# Nanobody variants against enamine/imine deaminase

Target, enamine/imine deaminase: MTVTHHDSNARMSQITVHNGTVYLAGQVPSDPSADMRGQTEQVLARIDDLLARAGTSKAQLIAAQIWVTSMAEFDQMNAAWDSWVVPGRPPVRAAVEAKLAKPEWKVEIMVTAALPEG

Starting nanobody: ELQLVESGGGLVQAGGSLTVSCAASGRTDGIVIMGWSRQAPGKERELVAGITALGDIRYADSVKGRFTISRDNAKNTLYLQMNSLKPEDTAMYYCAAIDKEDIISNTPKFYAYWGQGTQVTVSG

Co-folded model of the target and the binder:
């Protein structure tokens, strides 16, 4: 079984698929002028789009890694997350503090999801 | 609104081949998955094959190696090439699709749009 790669450049793919599992690249906000809650909402909407294009949804999440630049804003990130996650179907999750590749980014989220069996 | 119309069904002898088609019309630009399901008399509808907008394909175990799904995006047409047909492949074959907004809304049913079906009958 081969790995498929989608929305790729020379450095990376936005989506890979293998053995019924979808892997997304870490997603970052498109408009970093928003606060932590707003940036998180942008990231989660992008994740929705990529999962749908791959043929799955957040109802099939397996895992999420969340990086935030400040723990002081952690509750704002969780406010967006908690409003977005499917009740009864949360993924495994780790959320930690880290510097991100651009100083204006407050949050980055990387997920994996299962393709539905049908 | 999105409409799906199947064609190409018919009567075929066991061991034979048949291709069924599904023409999509209307709002087609948001489709993220298309697929084929089938329903034999007295049985539940079952997924046969699916293809995502990204080109990733899945088959039911019962048809792997015999059926090939493909999609012509320019014509908005989905195909199912069925080879080595068996009497147990006799069924009404339905085309189905889901668009991006429907899959994101987390609806209870995965496919939101269905065709009326085309009958495939395998004799012998």
């Amino acid at each position: 079984m081969t790995v498929t790669h989608h929305d790729s450049n020379a450095r990376m793919s936005q989506i890979t698929v293998h053995n019924g599992t979808v892997y997304l690249a870490g997603q970052v906000p498109s408009d970093p002028s928003a606060d932590m809650r707003g940036q998180t909402e942008q990231v989660l909407a992008r994740i929705d789009d990529l999962l749908a294009r791959a043929g799955t949804s957040k109802a099939q999440l397996i895992a999420a890694q969340i990086w935030v630049t400040s723990m002081a804003e952690f509750d704002q990130m969780n406010a967006a997350w908690d409003s977005w996650v499917v009740p009864g179907r949360p993924p495994v999750r780790a959320a930690v503090e880290a510097k991100l590749a651009k100083p204006e980014w407050k949050v980055e989220i990387m997920v994996t999801a299962a393709l539905p069996e049908g | 609104e999105l409409q799906l119309v199947e064609s190409g069904g018919g009567l075929v002898q066991a061991g034979g081949s048949l291709t069924v088609s599904c023409a999509a019309s209307g709002r087609t630009d948001g489709i993220v998955i298309m697929g084929w399901s089938r329903q034999a008399p007295g049985k539940e509808r079952e997924l046969v094959a699916g293809i995502t907008a990204l080109g990733d394909i899945r088959y039911a175990d019962s048809v792997k190696g015999r059926f090939t799904i493909s999609r012509d995006n320019a014509k908005n047409t989905l195909y199912l090439q069925m080879n080595s047909l068996k009497p147990e492949d006799t069924a009404m074959y339905y085309c189905a699709a889901i668009d991006k907004e429907d899959i994101i809304s987390n609806t209870p049913k995965f496919y939101a749009y269905w065709g009326q079906g085309t009958q495939v009958t395998v004799s012998g």

The site centred on the target helix carrying Asp48 to Ala54, the loop after it, nearby strands and the C-terminal tail. The binder's CDR1 and CDR3 lay against the helix and loop, while CDR2 reached the helix end, strands and tail.

All structures and binding changes were computed by a model rather than measured. Numbering is sequential along each chain, not an antibody scheme. Each mutant carried one binder replacement and was compared with the incumbent, the best design so far.

## 1. Thr107 to Pro

With Pro replacing Thr107 in CDR3, the nanobody was predicted to bind better and became the incumbent. Thr had made no steady target contact, and Pro only grazed target Val86. So light a touch explains little, but proline's restricted backbone may have steadied the loop.

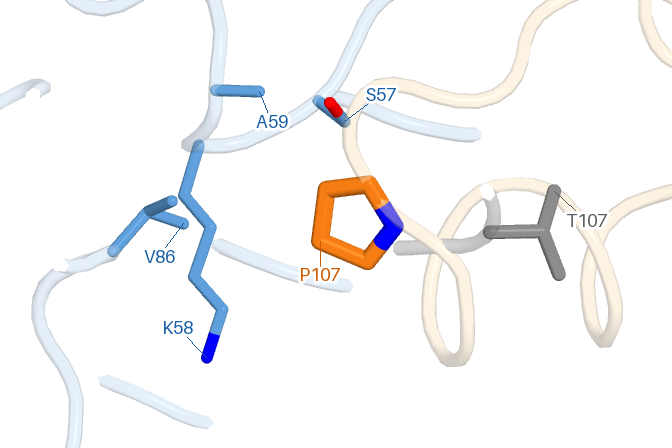
Thr107 (gray) to Pro (orange) near target Ser57, Lys58, Ala59 and Val86 (blue), with the old binder laid onto the new pose. Only one of the repeated predictions is pictured each time, with dashes for its possible hydrogen bonds; some don't hold up in repeat predictions, and the text doesn't count them.

## 2. Phe110 to Asn

Phe110 to Asn, in CDR3, was a predicted loss for binding, so Phe stayed. Its ring had rested against target Pro116, whereas Asn found no lasting partner. Aromatic rings pair well with proline, and a small amide probably could not cover that surface.

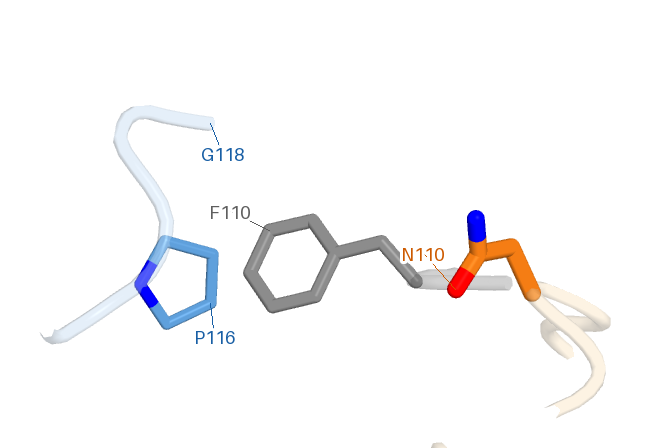
Phe110 to Asn, with target Pro116 and Gly118.

## 3. Ile104 to Tyr

With Tyr in place of CDR3's Ile104, the mutant fell far below the incumbent in predicted binding and was dropped. Ile had leaned against Asp48 on the target helix. The mutant could not be placed reliably, leaving its contacts unknown, though the long ring may have been too bulky.

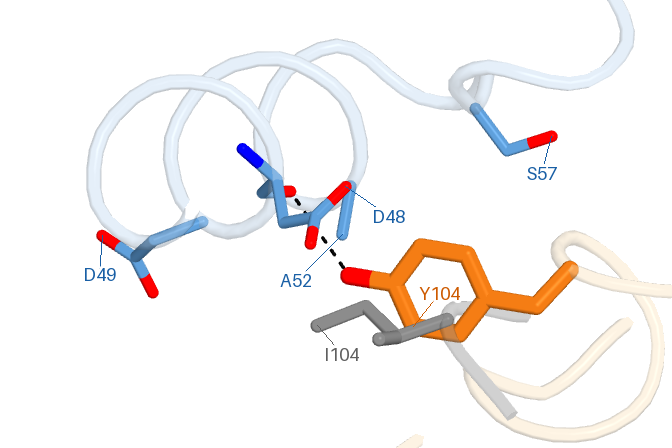
Ile104 to Tyr, with target Asp48, Asp49, Ala52 and Ser57.

## 4. Leu54 to Phe

Leu54 to Phe, in CDR2, gave a worse predicted binder and was not kept. Leu had nestled among target His6, Ile15, Arg53 and Ala54, between strands and helix. Phe retained those neighbours, reached target Asp7 and added a backbone hydrogen bond to His6, but binder Phe110 left target Pro116. Accommodating the ring may have shifted the binder at a cost elsewhere.

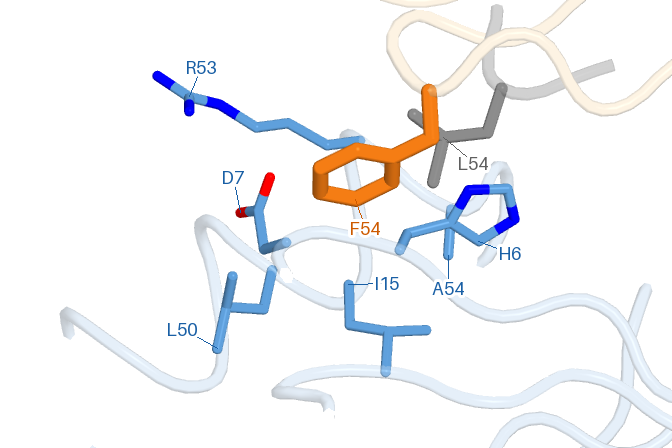
Leu54 to Phe, with target His6, Asp7, Ile15, Arg53 and Ala54.

## 5. Arg58 to Tyr

Grafting Tyr onto the incumbent in place of Arg58 greatly loosened its modelled grip, so Arg stayed. This CDR2 residue had only brushed target Pro116 and Glu117, yet the mutant had no dependable binding arrangement. Positive charge near the acidic tail may have mattered more than those light contacts suggested.

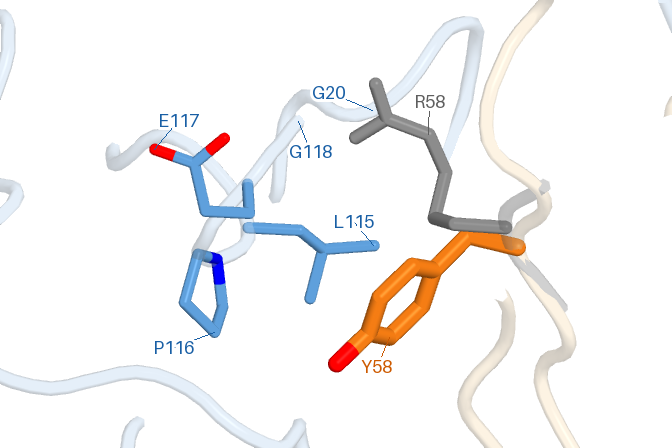
Arg58 to Tyr, with target Gly20, Leu115, Pro116 and Glu117.

## 6. Leu54 to Ala

The Leu54 to Ala replacement severely compromised predicted affinity and was discarded. No trustworthy complex emerged. A lone methyl group probably could not fill the space Leu had occupied between target His6, Ile15 and the helix end.

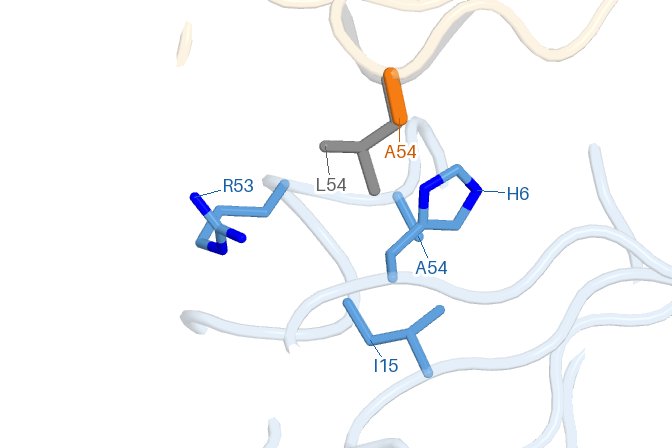
Leu54 to Ala, laid onto the earlier design's pose, with target His6, Ile15, Arg53 and Ala54.

## 7. Leu54 to Gln

With Gln installed instead of Leu54, the nanobody was predicted to be a far inferior binder, and Leu remained. The mutant's position on the target was uncertain. Gln is close to Leu in size, suggesting that its polar amide was unwelcome beside target Ile15 and Ala54.

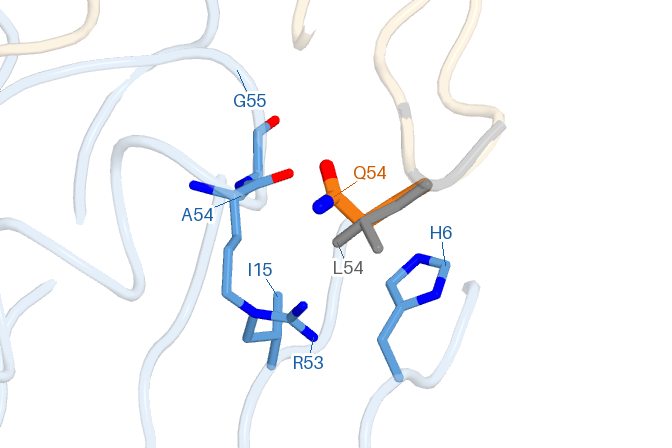
Leu54 to Gln, laid onto the earlier design's pose, with target His6, Ile15, Arg53 and Ala54.

## 8. Leu54 to Trp

Leu54 to Trp was a large loss for computed binding and was set aside. It yielded no convincing fit to compare with Leu's. Together with Phe, Ala and Gln, it suggested a niche suited to a medium-sized hydrophobic side chain, with larger rings increasingly hard to accommodate.

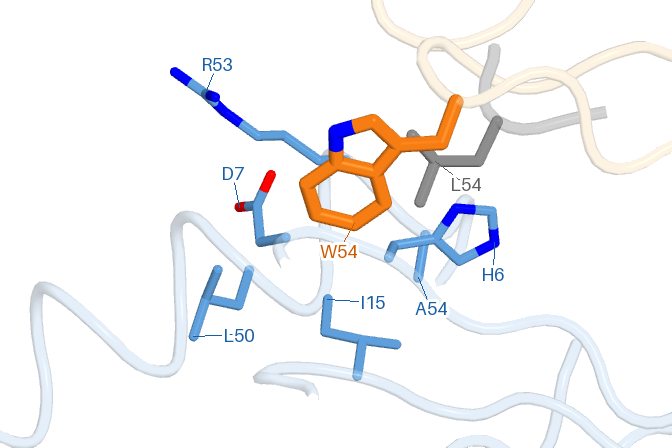
Leu54 to Trp, with target His6, Asp7, Ile15, Arg53 and Ala54.

## 9. Arg58 to Gln

With Gln in place of Arg58, the binder was predicted to underperform the incumbent by a wide margin, so Arg was retained. The modelled complex was too uncertain to read. Both neutral replacements, one aromatic and one flexible, had now fared poorly, consistent with a role for charge near target Glu117.

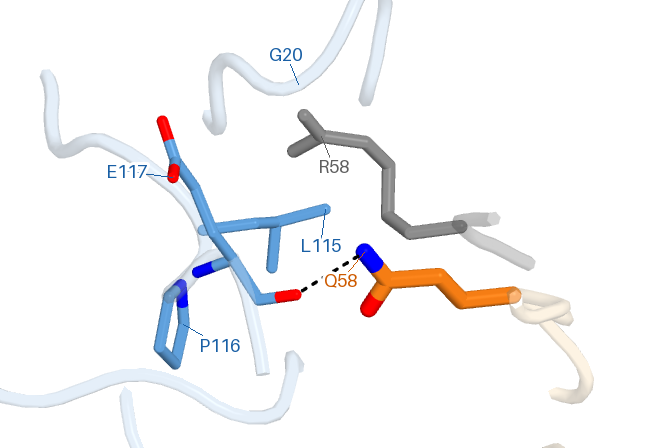
Arg58 to Gln, with target Gly20, Leu115, Pro116 and Glu117.

## 10. Thr52 to Ile

Thr52 to Ile, in CDR2, made a worse binder in the prediction and was dropped. Both side chains touched target Ala54, but binder Asp56 lost its hydrogen bond to target His6, and binder Phe110 parted from target Pro116. Extra bulk or the missing hydroxyl may have disturbed the binder's seating.

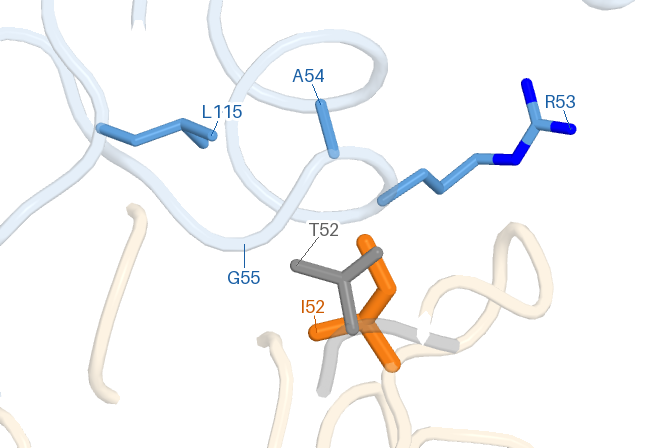
Thr52 to Ile, with target Arg53, Ala54, Gly55 and Leu115.

## 11. Thr52 to Gln

Exchanging Thr52 for Gln sharply weakened the predicted grip, and the incumbent stood. Thr had sat against target Ala54, while the mutant could not be positioned with confidence. Polarity alone was apparently insufficient, and Gln may have been too long for this spot.

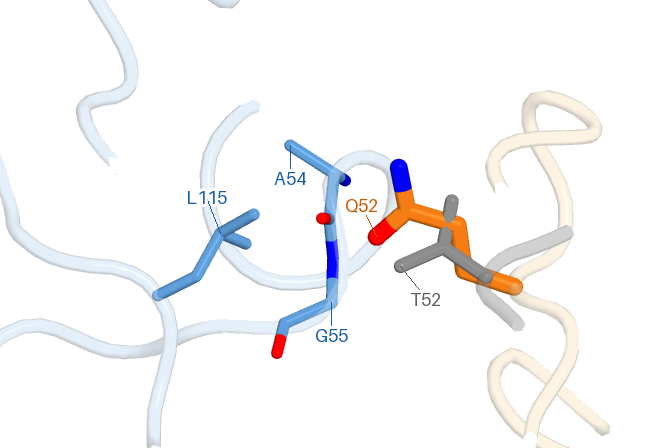
Thr52 to Gln, with target Ala54, Gly55 and Leu115.

## 12. Pro107 to Asp

The Pro107 to Asp replacement greatly reduced expected affinity, so Pro stayed. Asp gave up the light touch on target Val86 and found no steady substitute. Binder Ile103 gained target Gly55, while binder Phe110 lost target Pro116. These shifts suggested that CDR3 rearranged without proline's constraint.

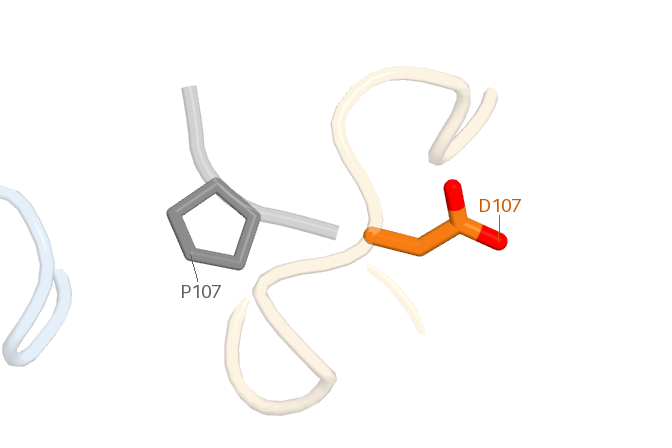
Pro107 to Asp, with the old binder laid onto the new pose and no target residue close enough to draw.

## 13. Ile33 to Arg

With Arg replacing Ile33 in CDR1, the nanobody was predicted to be a far superior binder and became the incumbent. Ile had touched only target Gly55. Arg kept that contact, reached target Pro116 and hydrogen-bonded to the backbone of Gly118.

Binder Leu47 and Arg58 also settled against target Glu117, although binder Asp61 brought a like charge close to it. A long, positive side chain plausibly suited this acidic tail and its accessible backbone.

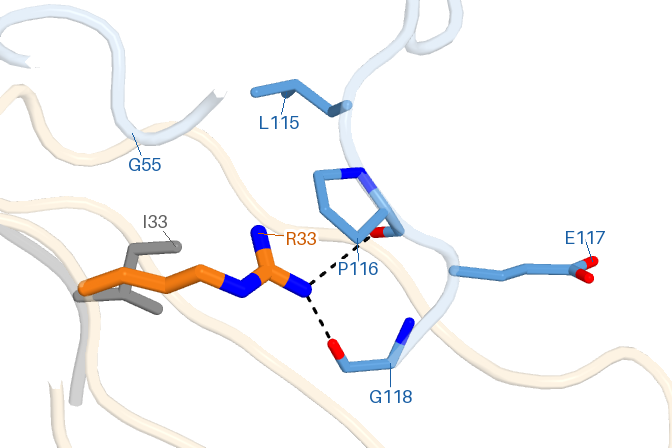
Ile33 to Arg, with target Gly55, Pro116, Glu117 and Gly118.

## 14. Thr52 to Leu

Thr52 to Leu was a predicted loss for binding and was not carried forward. The position traded target Ala54 and Gly55 for Leu115 and Pro116. Despite some new contacts elsewhere, binder Asp56 lost its hydrogen bonds to target Thr4 and His6. As with Ile and Gln, a side chain larger than Thr seemed to fit poorly.

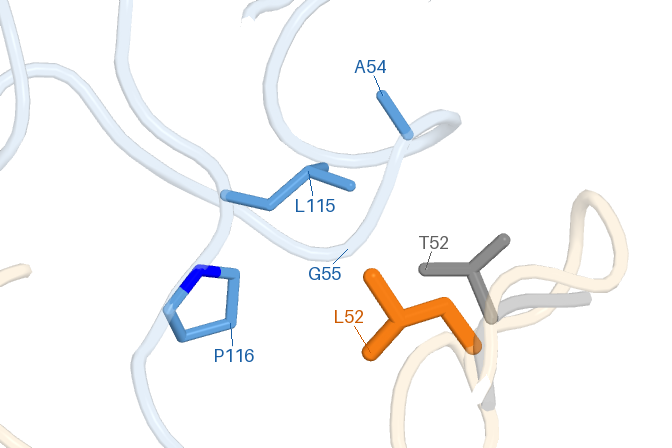
Thr52 to Leu, with target Ala54, Gly55, Leu115 and Pro116.

## 15. Val32 to Ala

With Ala in place of CDR1's Val32, computed binding fell far short of the incumbent's, so Val remained. Val had pressed against target Ala52, whereas Ala only skimmed it and Gly55. Binder Lys100 lost its salt bridge to target Asp49 and lay near the positive target Arg53, while binder Leu54 left target Ala54. Val probably helped hold the binder in register along the helix.

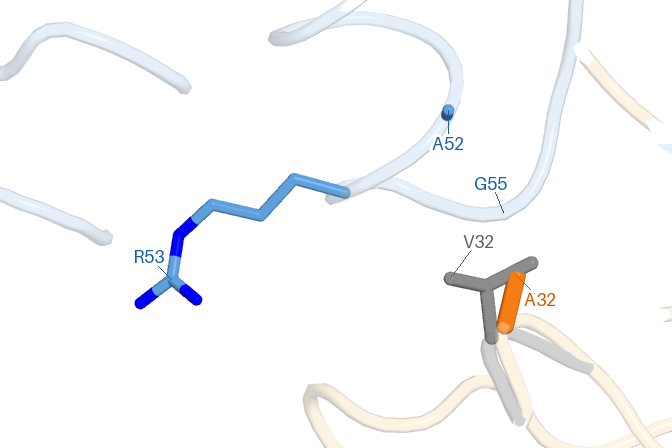
Val32 to Ala, with target Ala52, Arg53 and Gly55.

## 16. Asp56 to Tyr

Asp56 to Tyr, in CDR2, left predicted binding about the same, and the incumbent kept Asp. Asp had hydrogen-bonded to target Thr4 and His6 and touched Val17. Tyr instead lay against target Met1, Gly20 and Leu115, with a hydrogen bond to the Gly20 backbone. Other contacts shifted too, and gains and losses apparently balanced.

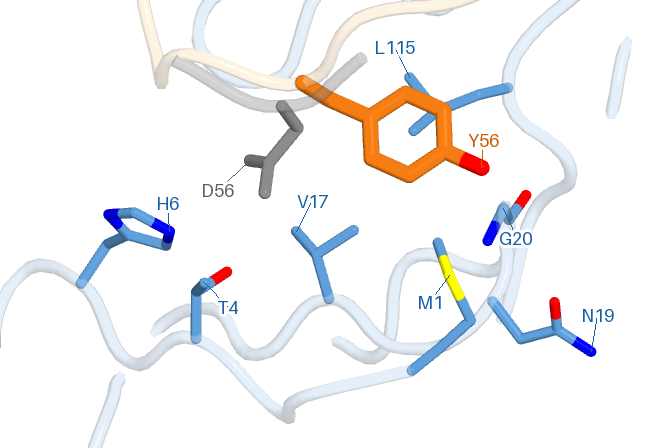
Asp56 to Tyr, with target Met1, Thr4, His6, Val17, Gly20 and Leu115.

## 17. Pro108 to Glu

Grafting Glu into CDR3 in place of Pro108 improved the modelled grip, and this mutant became the incumbent. Pro had contacted target Arg89, and Glu lay against both Arg89 and Val86. Its negative charge may have suited the arginine, although no salt bridge appeared. Contacts with the target tail also changed: binder Arg58 gained Pro116 as binder Arg33 lost it, and binder Phe110 reached Gly118.

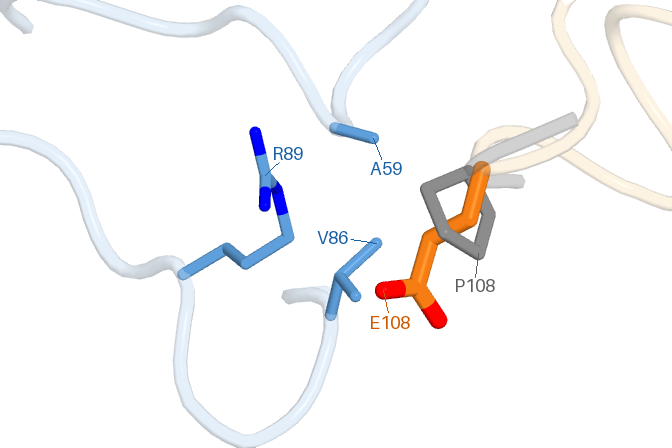
Pro108 to Glu, with target Ala59, Val86 and Arg89.

## The resulting design

The best design combined Ile33 to Arg, Thr107 to Pro and Pro108 to Glu. It was predicted to bind far better than the start, with a confidently modelled interface.

Final nanobody: ELQLVESGGGLVQAGGSLTVSCAASGRTDGIVRMGWSRQAPGKERELVAGITALGDIRYADSVKGRFTISRDNAKNTLYLQMNSLKPEDTAMYYCAAIDKEDIISNPEKFYAYWGQGTQVTVSG

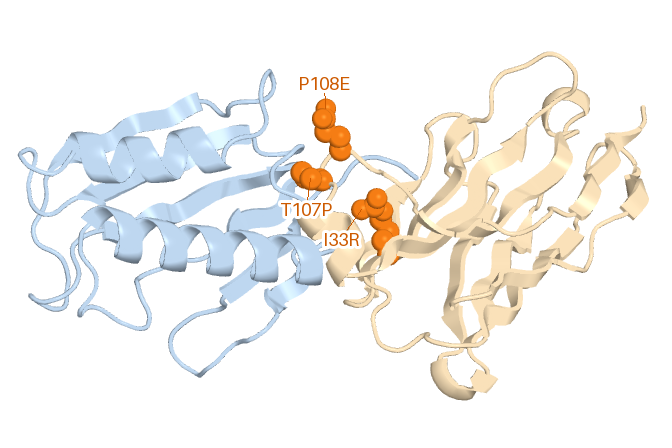
The whole final complex, with the target pale blue, the binder pale orange and side chains that differ from the start as orange spheres.

## What this target wants

Along the target helix, the predictions favored closely fitted binder side chains: Val32, compact Thr52, and aliphatic Leu54 and Ile104. Binder Lys100 added a salt bridge to target Asp49, though it was never varied. Beside the strands, binder position 56 accepted either Asp or Tyr.

At the target tail, they favored arginine at binder positions 33 and 58 and an aromatic ring at 110. In the final model, binder Arg58 formed a salt bridge with target Glu117, while binder Arg33 and Tyr111 hydrogen-bonded to the backbones of target Gly55 and Gly118, respectively. Near target Val86 and Arg89, the preferred binder pair was rigid Pro107 followed by acidic Glu108.

On the binder, the predictions argued against shrinking Val32, enlarging Thr52, putting Tyr at 104, neutralizing Arg58, removing the rings at 107 or 110, and making Leu54 smaller, polar or aromatic.